# Fitting a helical minibinder to HrcA, swap by swap

This site on the heat-inducible transcription repressor HrcA, from the Microgenomates group, poses a mixed chemical problem. Aromatic and aliphatic side chains lie among charged groups, hydroxyls and exposed backbone. A binder has to cover the oily parts without stranding polar groups away from water.

The target sequence is: MTELTPRQIDLLKLIIREYTESADPVGSEILEKKYHLGVSPATIRNDMVSLTKHGYLEKAYFSAGRVPTSKAFRFYIKYLMEEKELSTADEVSSKK

The starting minibinder, 78 residues long, is: MSPKRKELQAFIDYDLEKIEALQAEIEAAEKASSKKVKALRKKLRTYLKSFLAQALIMIPEVLEQEAEIAAAEGGNNN

Structure prediction before any mutation:
Amino acid sequence: MTELTPRQIDLLKLIIREYTESADPVGSEILEKKYHLGVSPATIRNDMVSLTKHGYLEKAYFSAGRVPTSKAFRFYIKYLMEEKELSTADEVSSKK
Amino acid sequence: MSPKRKELQAFIDYDLEKIEALQAEIEAAEKASSKKVKALRKKLRTYLKSFLAQALIMIPEVLEQEAEIAAAEGGNNN
Repeated sequence: MTELTPRQIDLLKLIIREYTESADPVGSEILEKKYHLGVSPATIRNDMVSLTKHGYLEKAYFSAGRVPTSKAFRFYIKYLMEEKELSTADEVSSKK
Repeated sequence: MSPKRKELQAFIDYDLEKIEALQAEIEAAEKASSKKVKALRKKLRTYLKSFLAQALIMIPEVLEQEAEIAAAEGGNNN
């Protein structure tokens, strides 16, 4: 069984995107308001707890927010590689 | 592991170590000075953007090299 659900993977990607823009800890509130995720605030918070439990996020010292760990960034790079592989395969197929 | 994949892995390992160090500096500074925290967050933001931008350049190079290796191994095993 995979460590993360597809929803948790999507959330992790958004957390990394948000963190890269500000270097501020990411709270569930900004994810809810900025990215129409289609899930309840409680679900977002539970997913962030799960991501923290699995070592992808870490609690910030002076805030309720979370910061991505090295594990999260390594996962994100792997995701980018997989995404690029699929896009390249689709492009080759299209041109035939 | 292909040479370009090894290069990407080394880049990731090195840069993530530096990112972790900056995060630790921010935590230490939060006990001492909010002005220093603001400066360190700006530095970390710049480094994160540079890290991801460089990774995006390196990823297609890794994939291209590995596709060439796979083609050579599958089609040219003579």

The binder meets HrcA with two helices. Each candidate is made from the best design so far, called the parent, and compared with it. All structures and binding changes here are computed predictions, not experimental observations.

## Candidate 1: S50G

S50G scores about level with the parent, which is the starting design. Neither serine nor glycine at this helix 2 position keeps steady contact with HrcA, and the swap is set aside.

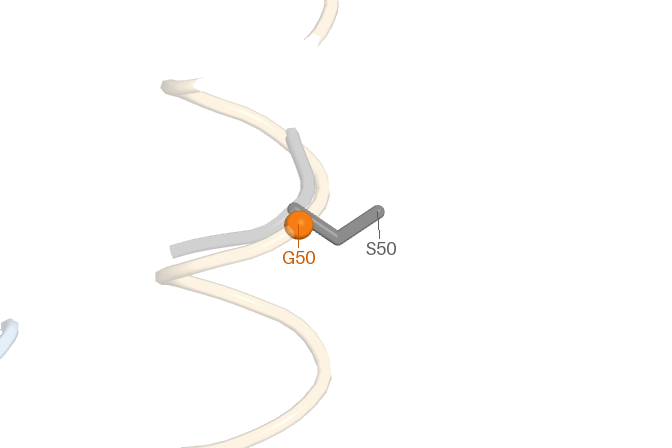
S50G has no target residue near enough to draw; close-ups show the old side chain in gray, the new in orange and any target residues in blue. Here and below, any dashes link polar atoms that lie close in one sampled model; the text goes by what most predictions agree on, which may be fewer bonds.

## Candidate 2: E66D

With E66D, predicted affinity is essentially unchanged. The swap shortens a helix 2 side chain while preserving its negative charge, and neither version holds on to the target. The parent stays.

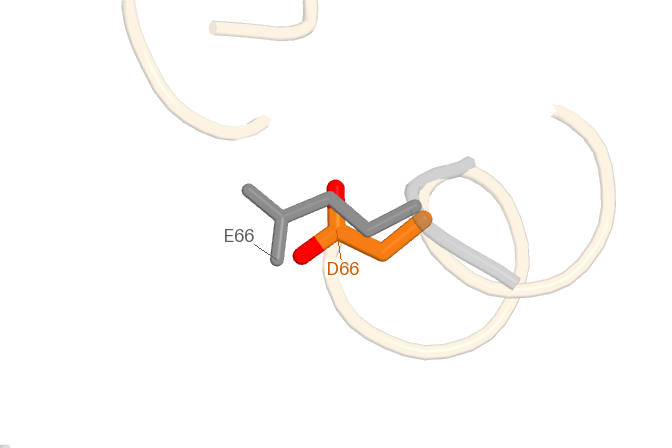
Close-up of E66D, with no target residue close enough to show.

## Candidate 3: G75E

G75E also makes little difference to predicted affinity. It adds an acid to a binder loop, but the glutamate finds no lasting partner on HrcA, just as the glycine has none. G75 remains.

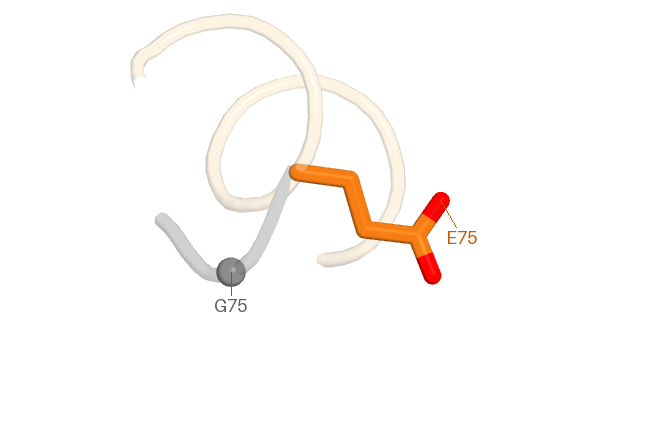
G75E, with the old binder laid onto the new pose and no target residue in range.

## Candidate 4: Q23M and L52F

Together, Q23M and L52F score above the parent. On helix 1, Q23 hydrogen-bonds to target Y19 and the backbone of target P68. Methionine gives up those bonds and packs against target Y19 and V67.

On helix 2, L52 touches target T20 and Y76. The larger phenylalanine keeps both and also reaches target I16, F73 and I77, while binder F51 loses its contact with target F73. Broader nonpolar packing plausibly explains the gain, though this comparison cannot divide the credit. Both swaps enter the new parent.

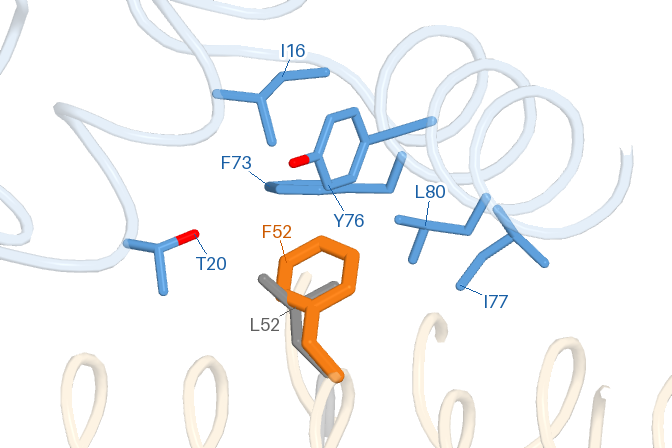
L52F among target I16, T20, F73, Y76, I77 and L80.

## Candidate 5: L48K

Predicted affinity is far lower with L48K. In the parent, this helix 2 leucine rests against target Y19, T20 and F73. The lysine variant cannot be placed reliably, so its contacts are unknown, but burying a charge beside those rings is likely to be costly. The swap is dropped.

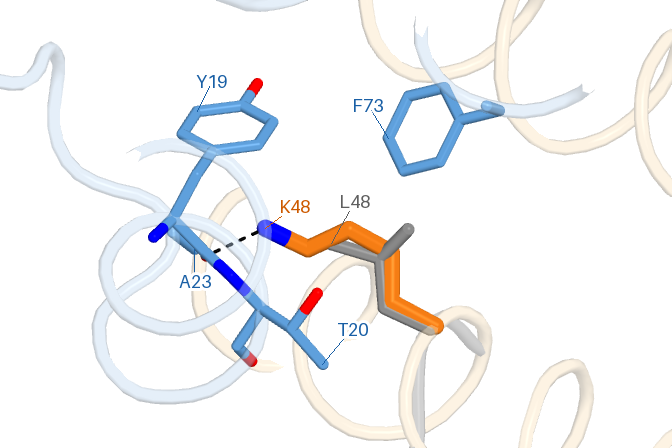
L48K beside target Y19, T20, A23 and F73.

## Candidate 6: K18Q

K18Q gives higher predicted affinity and is carried forward. Neither residue at this helix 1 position steadily touches HrcA. Elsewhere, binder R41 gains packing against target D24, and binder K49 loses packing against target E21. These distant shifts do not clearly explain the improvement.

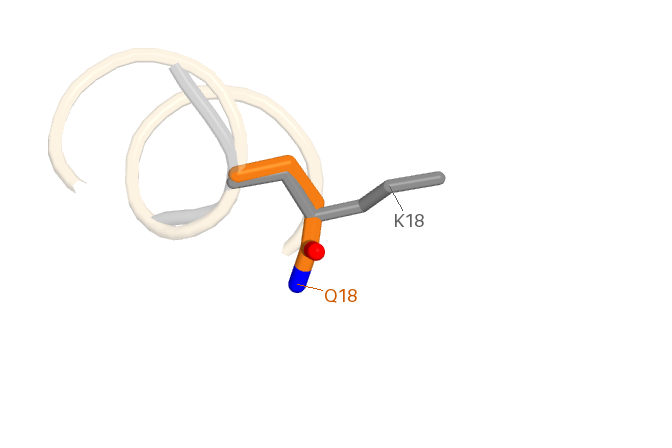
Close-up of K18Q, with no target residue near enough to draw.

## Candidate 7: F51R

The F51R candidate scores far below the parent. F51, on helix 2, lies against target I77, and no trustworthy pose emerges with arginine. A charged group is probably a poor replacement for a ring next to that hydrocarbon side chain. F51 is retained.

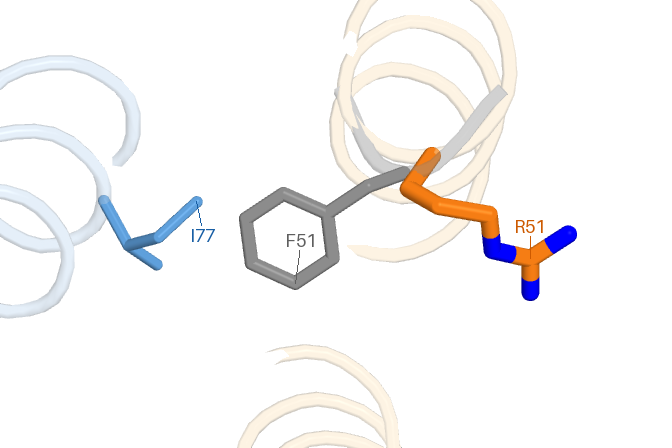
F51R next to target I77.

## Candidate 8: S50G

Made on the current parent, S50G scores above it and is kept. Position 50 still has no stable contact with HrcA before or after, so the contacts offer no explanation. The same swap is neutral in the starting design, which lacks Q23M, L52F and K18Q. Its effect may depend on that background, or may reflect variation in the prediction.

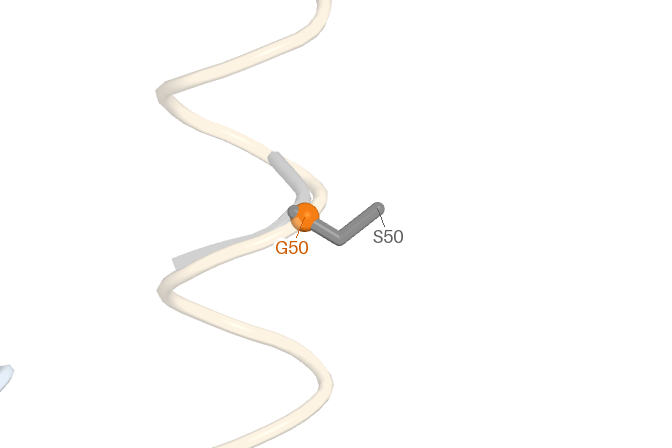
Close-up of S50G, with no target residue within drawing distance.

## Candidate 9: L16Q

L16Q lowers predicted affinity sharply. The helix 1 leucine packs against target F73 and R74. Glutamine keeps the F73 contact and hydrogen-bonds to target S70, but it loses the R74 contact, and binder E20 loses its own bond to S70. The new hydrogen bond thus seems only to replace an existing one, at the cost of nonpolar packing. L16 stays.

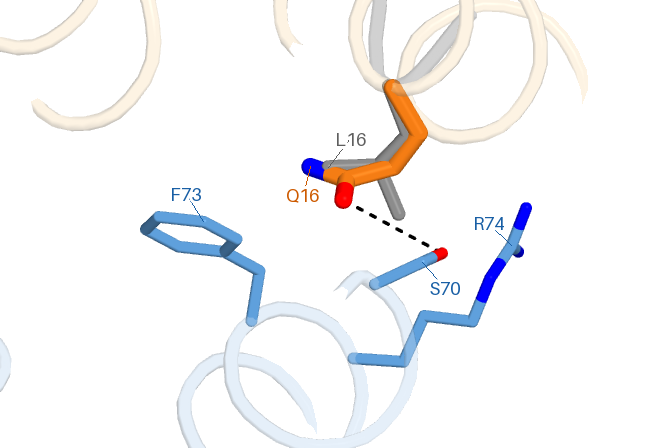
L16Q with target S70, F73 and R74.

## Candidate 10: M23Q

The reversal M23Q scores far below the parent. Glutamine recovers its hydrogen bonds to target Y19 and the P68 backbone, in place of methionine's packing against target Y19 and V67. This isolates one half of the earlier pair and shows that M23, which is kept, matters in the present background. A likely reason is that polar groups must shed water to bond with each other, so their net gain can be smaller than that from burying nonpolar surface.

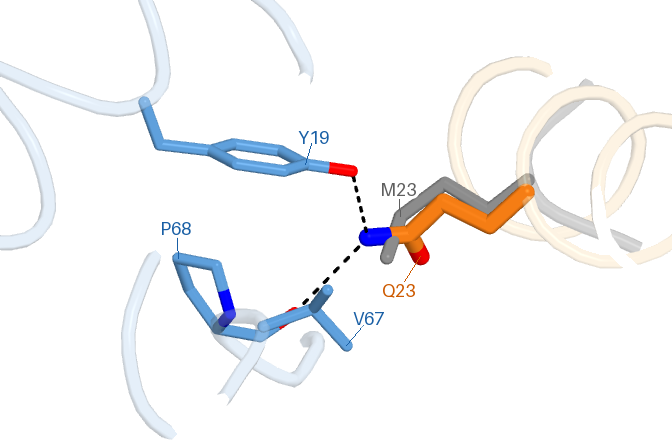
M23Q alongside target Y19, V67 and P68.

## Candidate 11: L8M

Predicted affinity hardly moves with L8M. Both side chains reach from helix 1 to target M81, and their similar size and oiliness appear to serve equally well. The parent keeps L8.

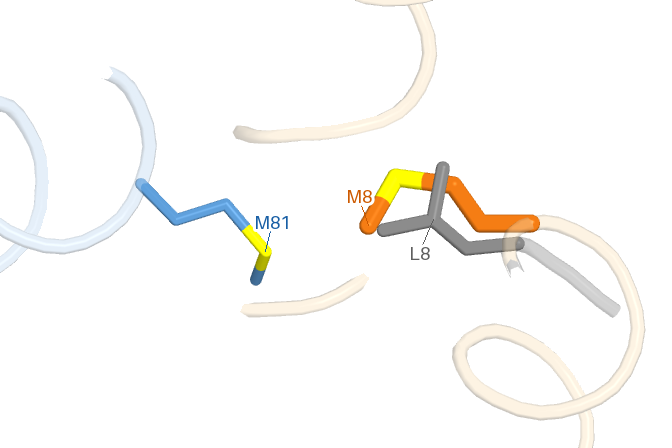
L8M beside target M81.

## Candidate 12: F52K

F52K leaves predicted affinity much lower. The parent's ring contacts target I16, F73, Y76 and I77, of which lysine retains only Y76. Binder F51 picks up target F73, while binder R45 loses target A23. A slender, charged chain apparently cannot stand in for the ring across this hydrophobic patch, and the swap is discarded.

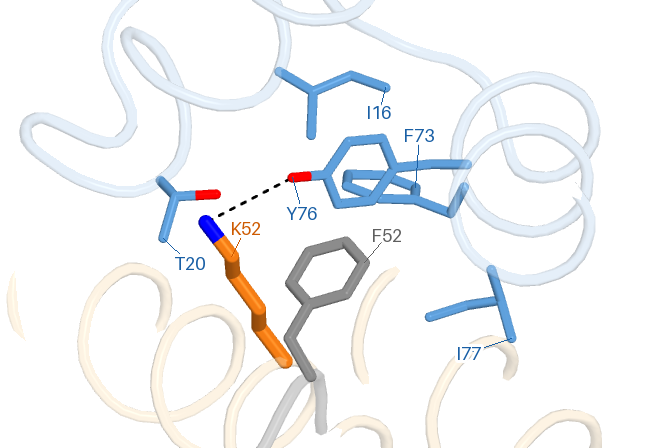
F52K among target I16, T20, F73, Y76 and I77.

## Candidate 13: L48A

With L48A, the design scores far below the parent. Alanine still touches target T20 but falls short of target Y19 and F73, and a new contact between binder I19 and target F73 does not make up the difference. Since both lysine and alanine fare badly, position 48 seems to need bulk as well as nonpolar character. Leucine remains.

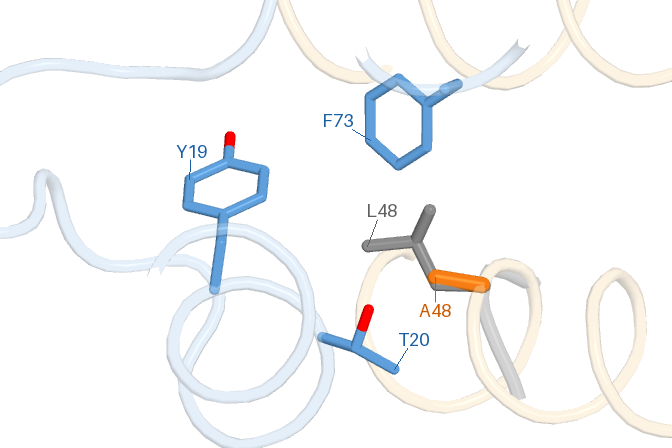
L48A facing target Y19, T20 and F73.

## Candidate 14: R5L

R5L scores on a par with the parent and is not adopted. Arginine and leucine alike only graze target M81 from this early part of helix 1. A more hydrophobic side chain probably gains little when it has so little to pack against.

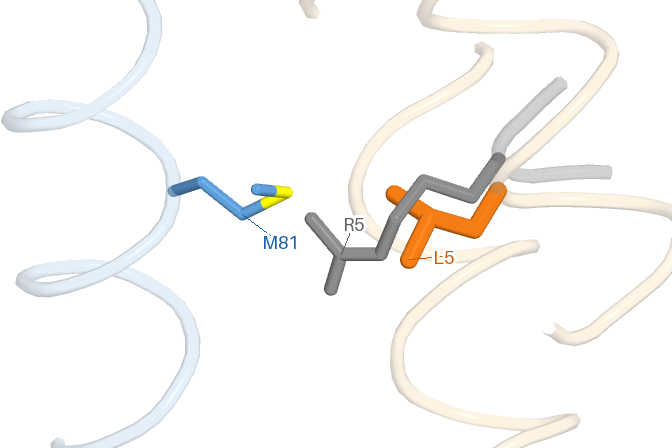
R5L near target M81.

## Candidate 15: K31V

Predicted affinity is much lower for K31V. On helix 1, K31 lies against Y61 in a target loop, whereas valine contacts neighboring target F62 instead. Lysine's long hydrocarbon stem can rest on a ring while its charge stays in water, an arrangement that short, branched valine may be unable to match. Valine is also less suited to helices. K31 stays.

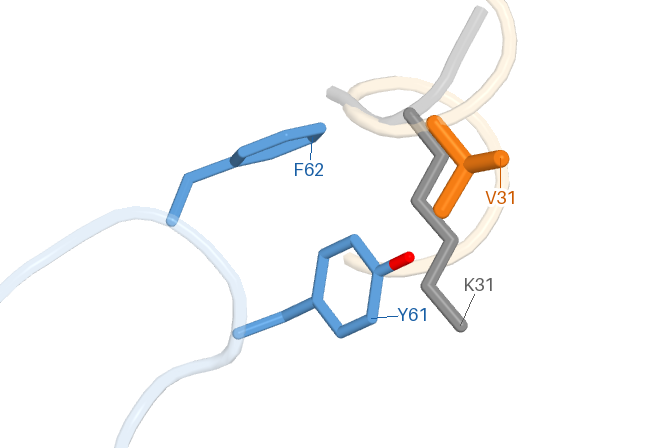
K31V with target Y61 and F62.

## Candidate 16: I19W

I19W puts the candidate far below the parent. The helix 1 isoleucine only brushes target F73, while tryptophan presses against target T69, S70 and F73. On the other helix, however, binder R41 and R45 lose their packing against target D24 and A23, respectively. The large ring may shift how the binder sits, gaining local contact at the expense of the wider fit. It is not kept.

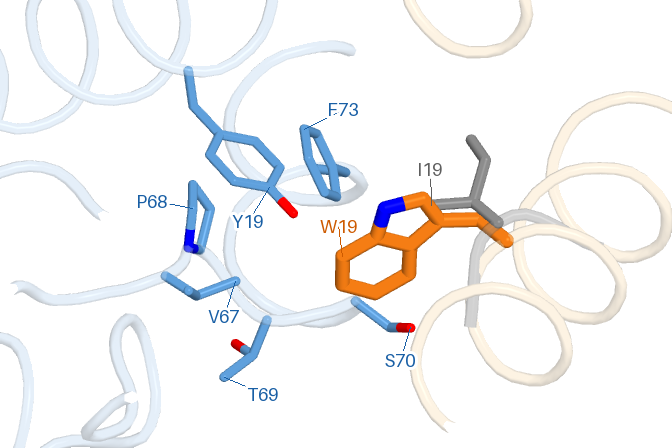
I19W amid target Y19, V67, P68, T69, S70 and F73.

## Candidate 17: F52D

F52D sends predicted affinity far lower. Aspartate hydrogen-bonds to target Y76 but gives up the ring's packing against target I16, F73, Y76 and I77. Binder L56 also loses target L80, although binder L48 gains target A23 and binder F51 gains target F73. Charges of either sign do poorly here, which suggests that the patch needs nonpolar cover. F52 remains.

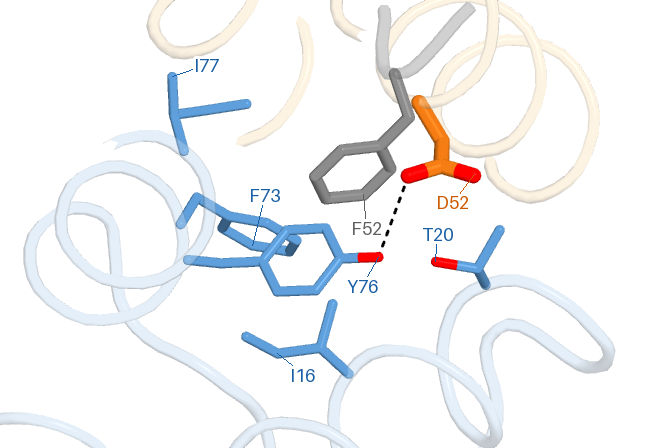
F52D among target I16, T20, F73, Y76 and I77.

## Candidate 18: E30W

The E30W candidate scores below the parent. Both residues pack against target F62 from helix 1, and with tryptophan present, binder E27 touches that ring too. The contacts do not account for the decline, and E30 is retained.

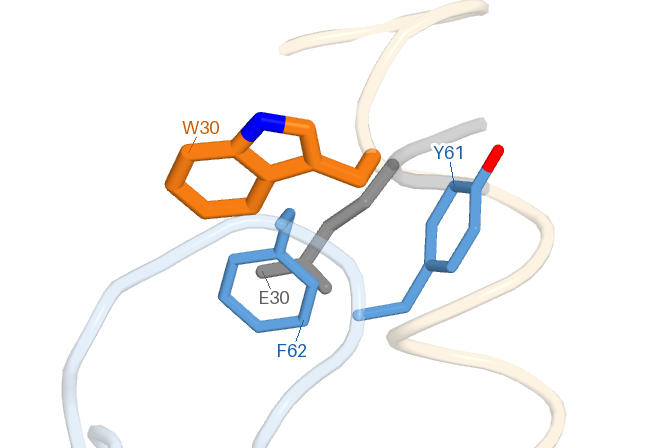
E30W beside target Y61 and F62.

## Candidate 19: I12F and F51T

Combining I12F with F51T gives far lower predicted affinity. On helix 1, F12 keeps isoleucine's contacts with target R74 and I77 and adds target F73. On helix 2, T51 has no steady partner, so the contact with target I77 disappears, and binder F52 loses I77 as well. Poorer coverage of that isoleucine would fit the F51R result, but neither swap is tested alone. The parent stands.

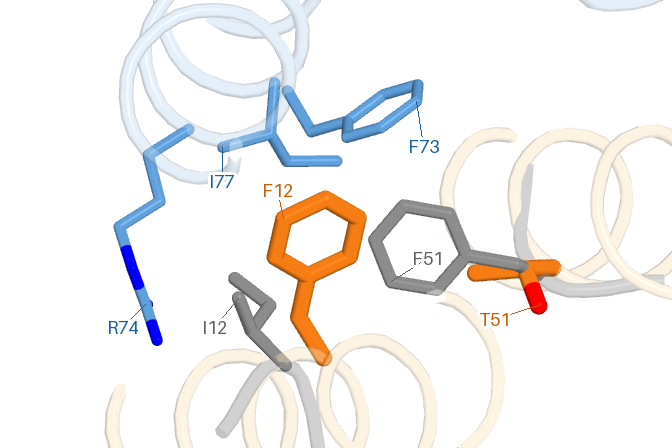
I12F and F51T with target F73, R74 and I77.

## The final design

The best design is candidate 8, which carries K18Q, Q23M, S50G and L52F. It scores far above the starting design, and its interface is predicted with confidence.

Its sequence is: MSPKRKELQAFIDYDLEQIEALMAEIEAAEKASSKKVKALRKKLRTYLKGFFAQALIMIPEVLEQEAEIAAAEGGNNN

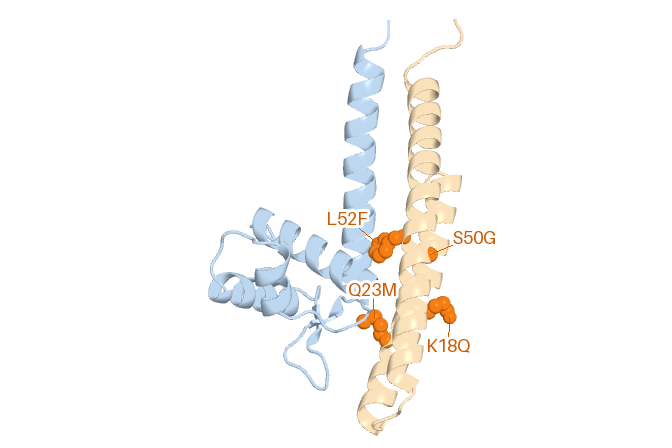
The whole final complex, with the target pale blue, the binder pale orange and the side chains that differ from the start as orange spheres.

## What HrcA wants from a binder

The predictions favor a well-fitted nonpolar face over the target's Y19, F73, Y76 and I77. On binder helix 1, that means leucine at 16 and methionine at 23, each preferred to a hydrogen-bonding glutamine. On helix 2, it means leucine's reach at 48 and large hydrophobic residues at 51 and 52, both phenylalanine in the best design.

Near target Y61 and F62, the predictions favor keeping binder K31 and E30. The final model also has salt bridges from binder D13 to target R74 and from binder R41 to target D24, while binder L56, I59 and L63 extend the packing along the target helix. No swap tests those positions. Binder Q18 and G50 are favored for reasons the contacts do not reveal, and position 8 accepts leucine or methionine.

The changes to avoid, by these predictions, are charges at binder positions 48, 51 and 52, a small side chain at 48, and tryptophan at 19 or 30. An added contact or hydrogen bond is not enough to raise predicted affinity, especially when it costs packing elsewhere.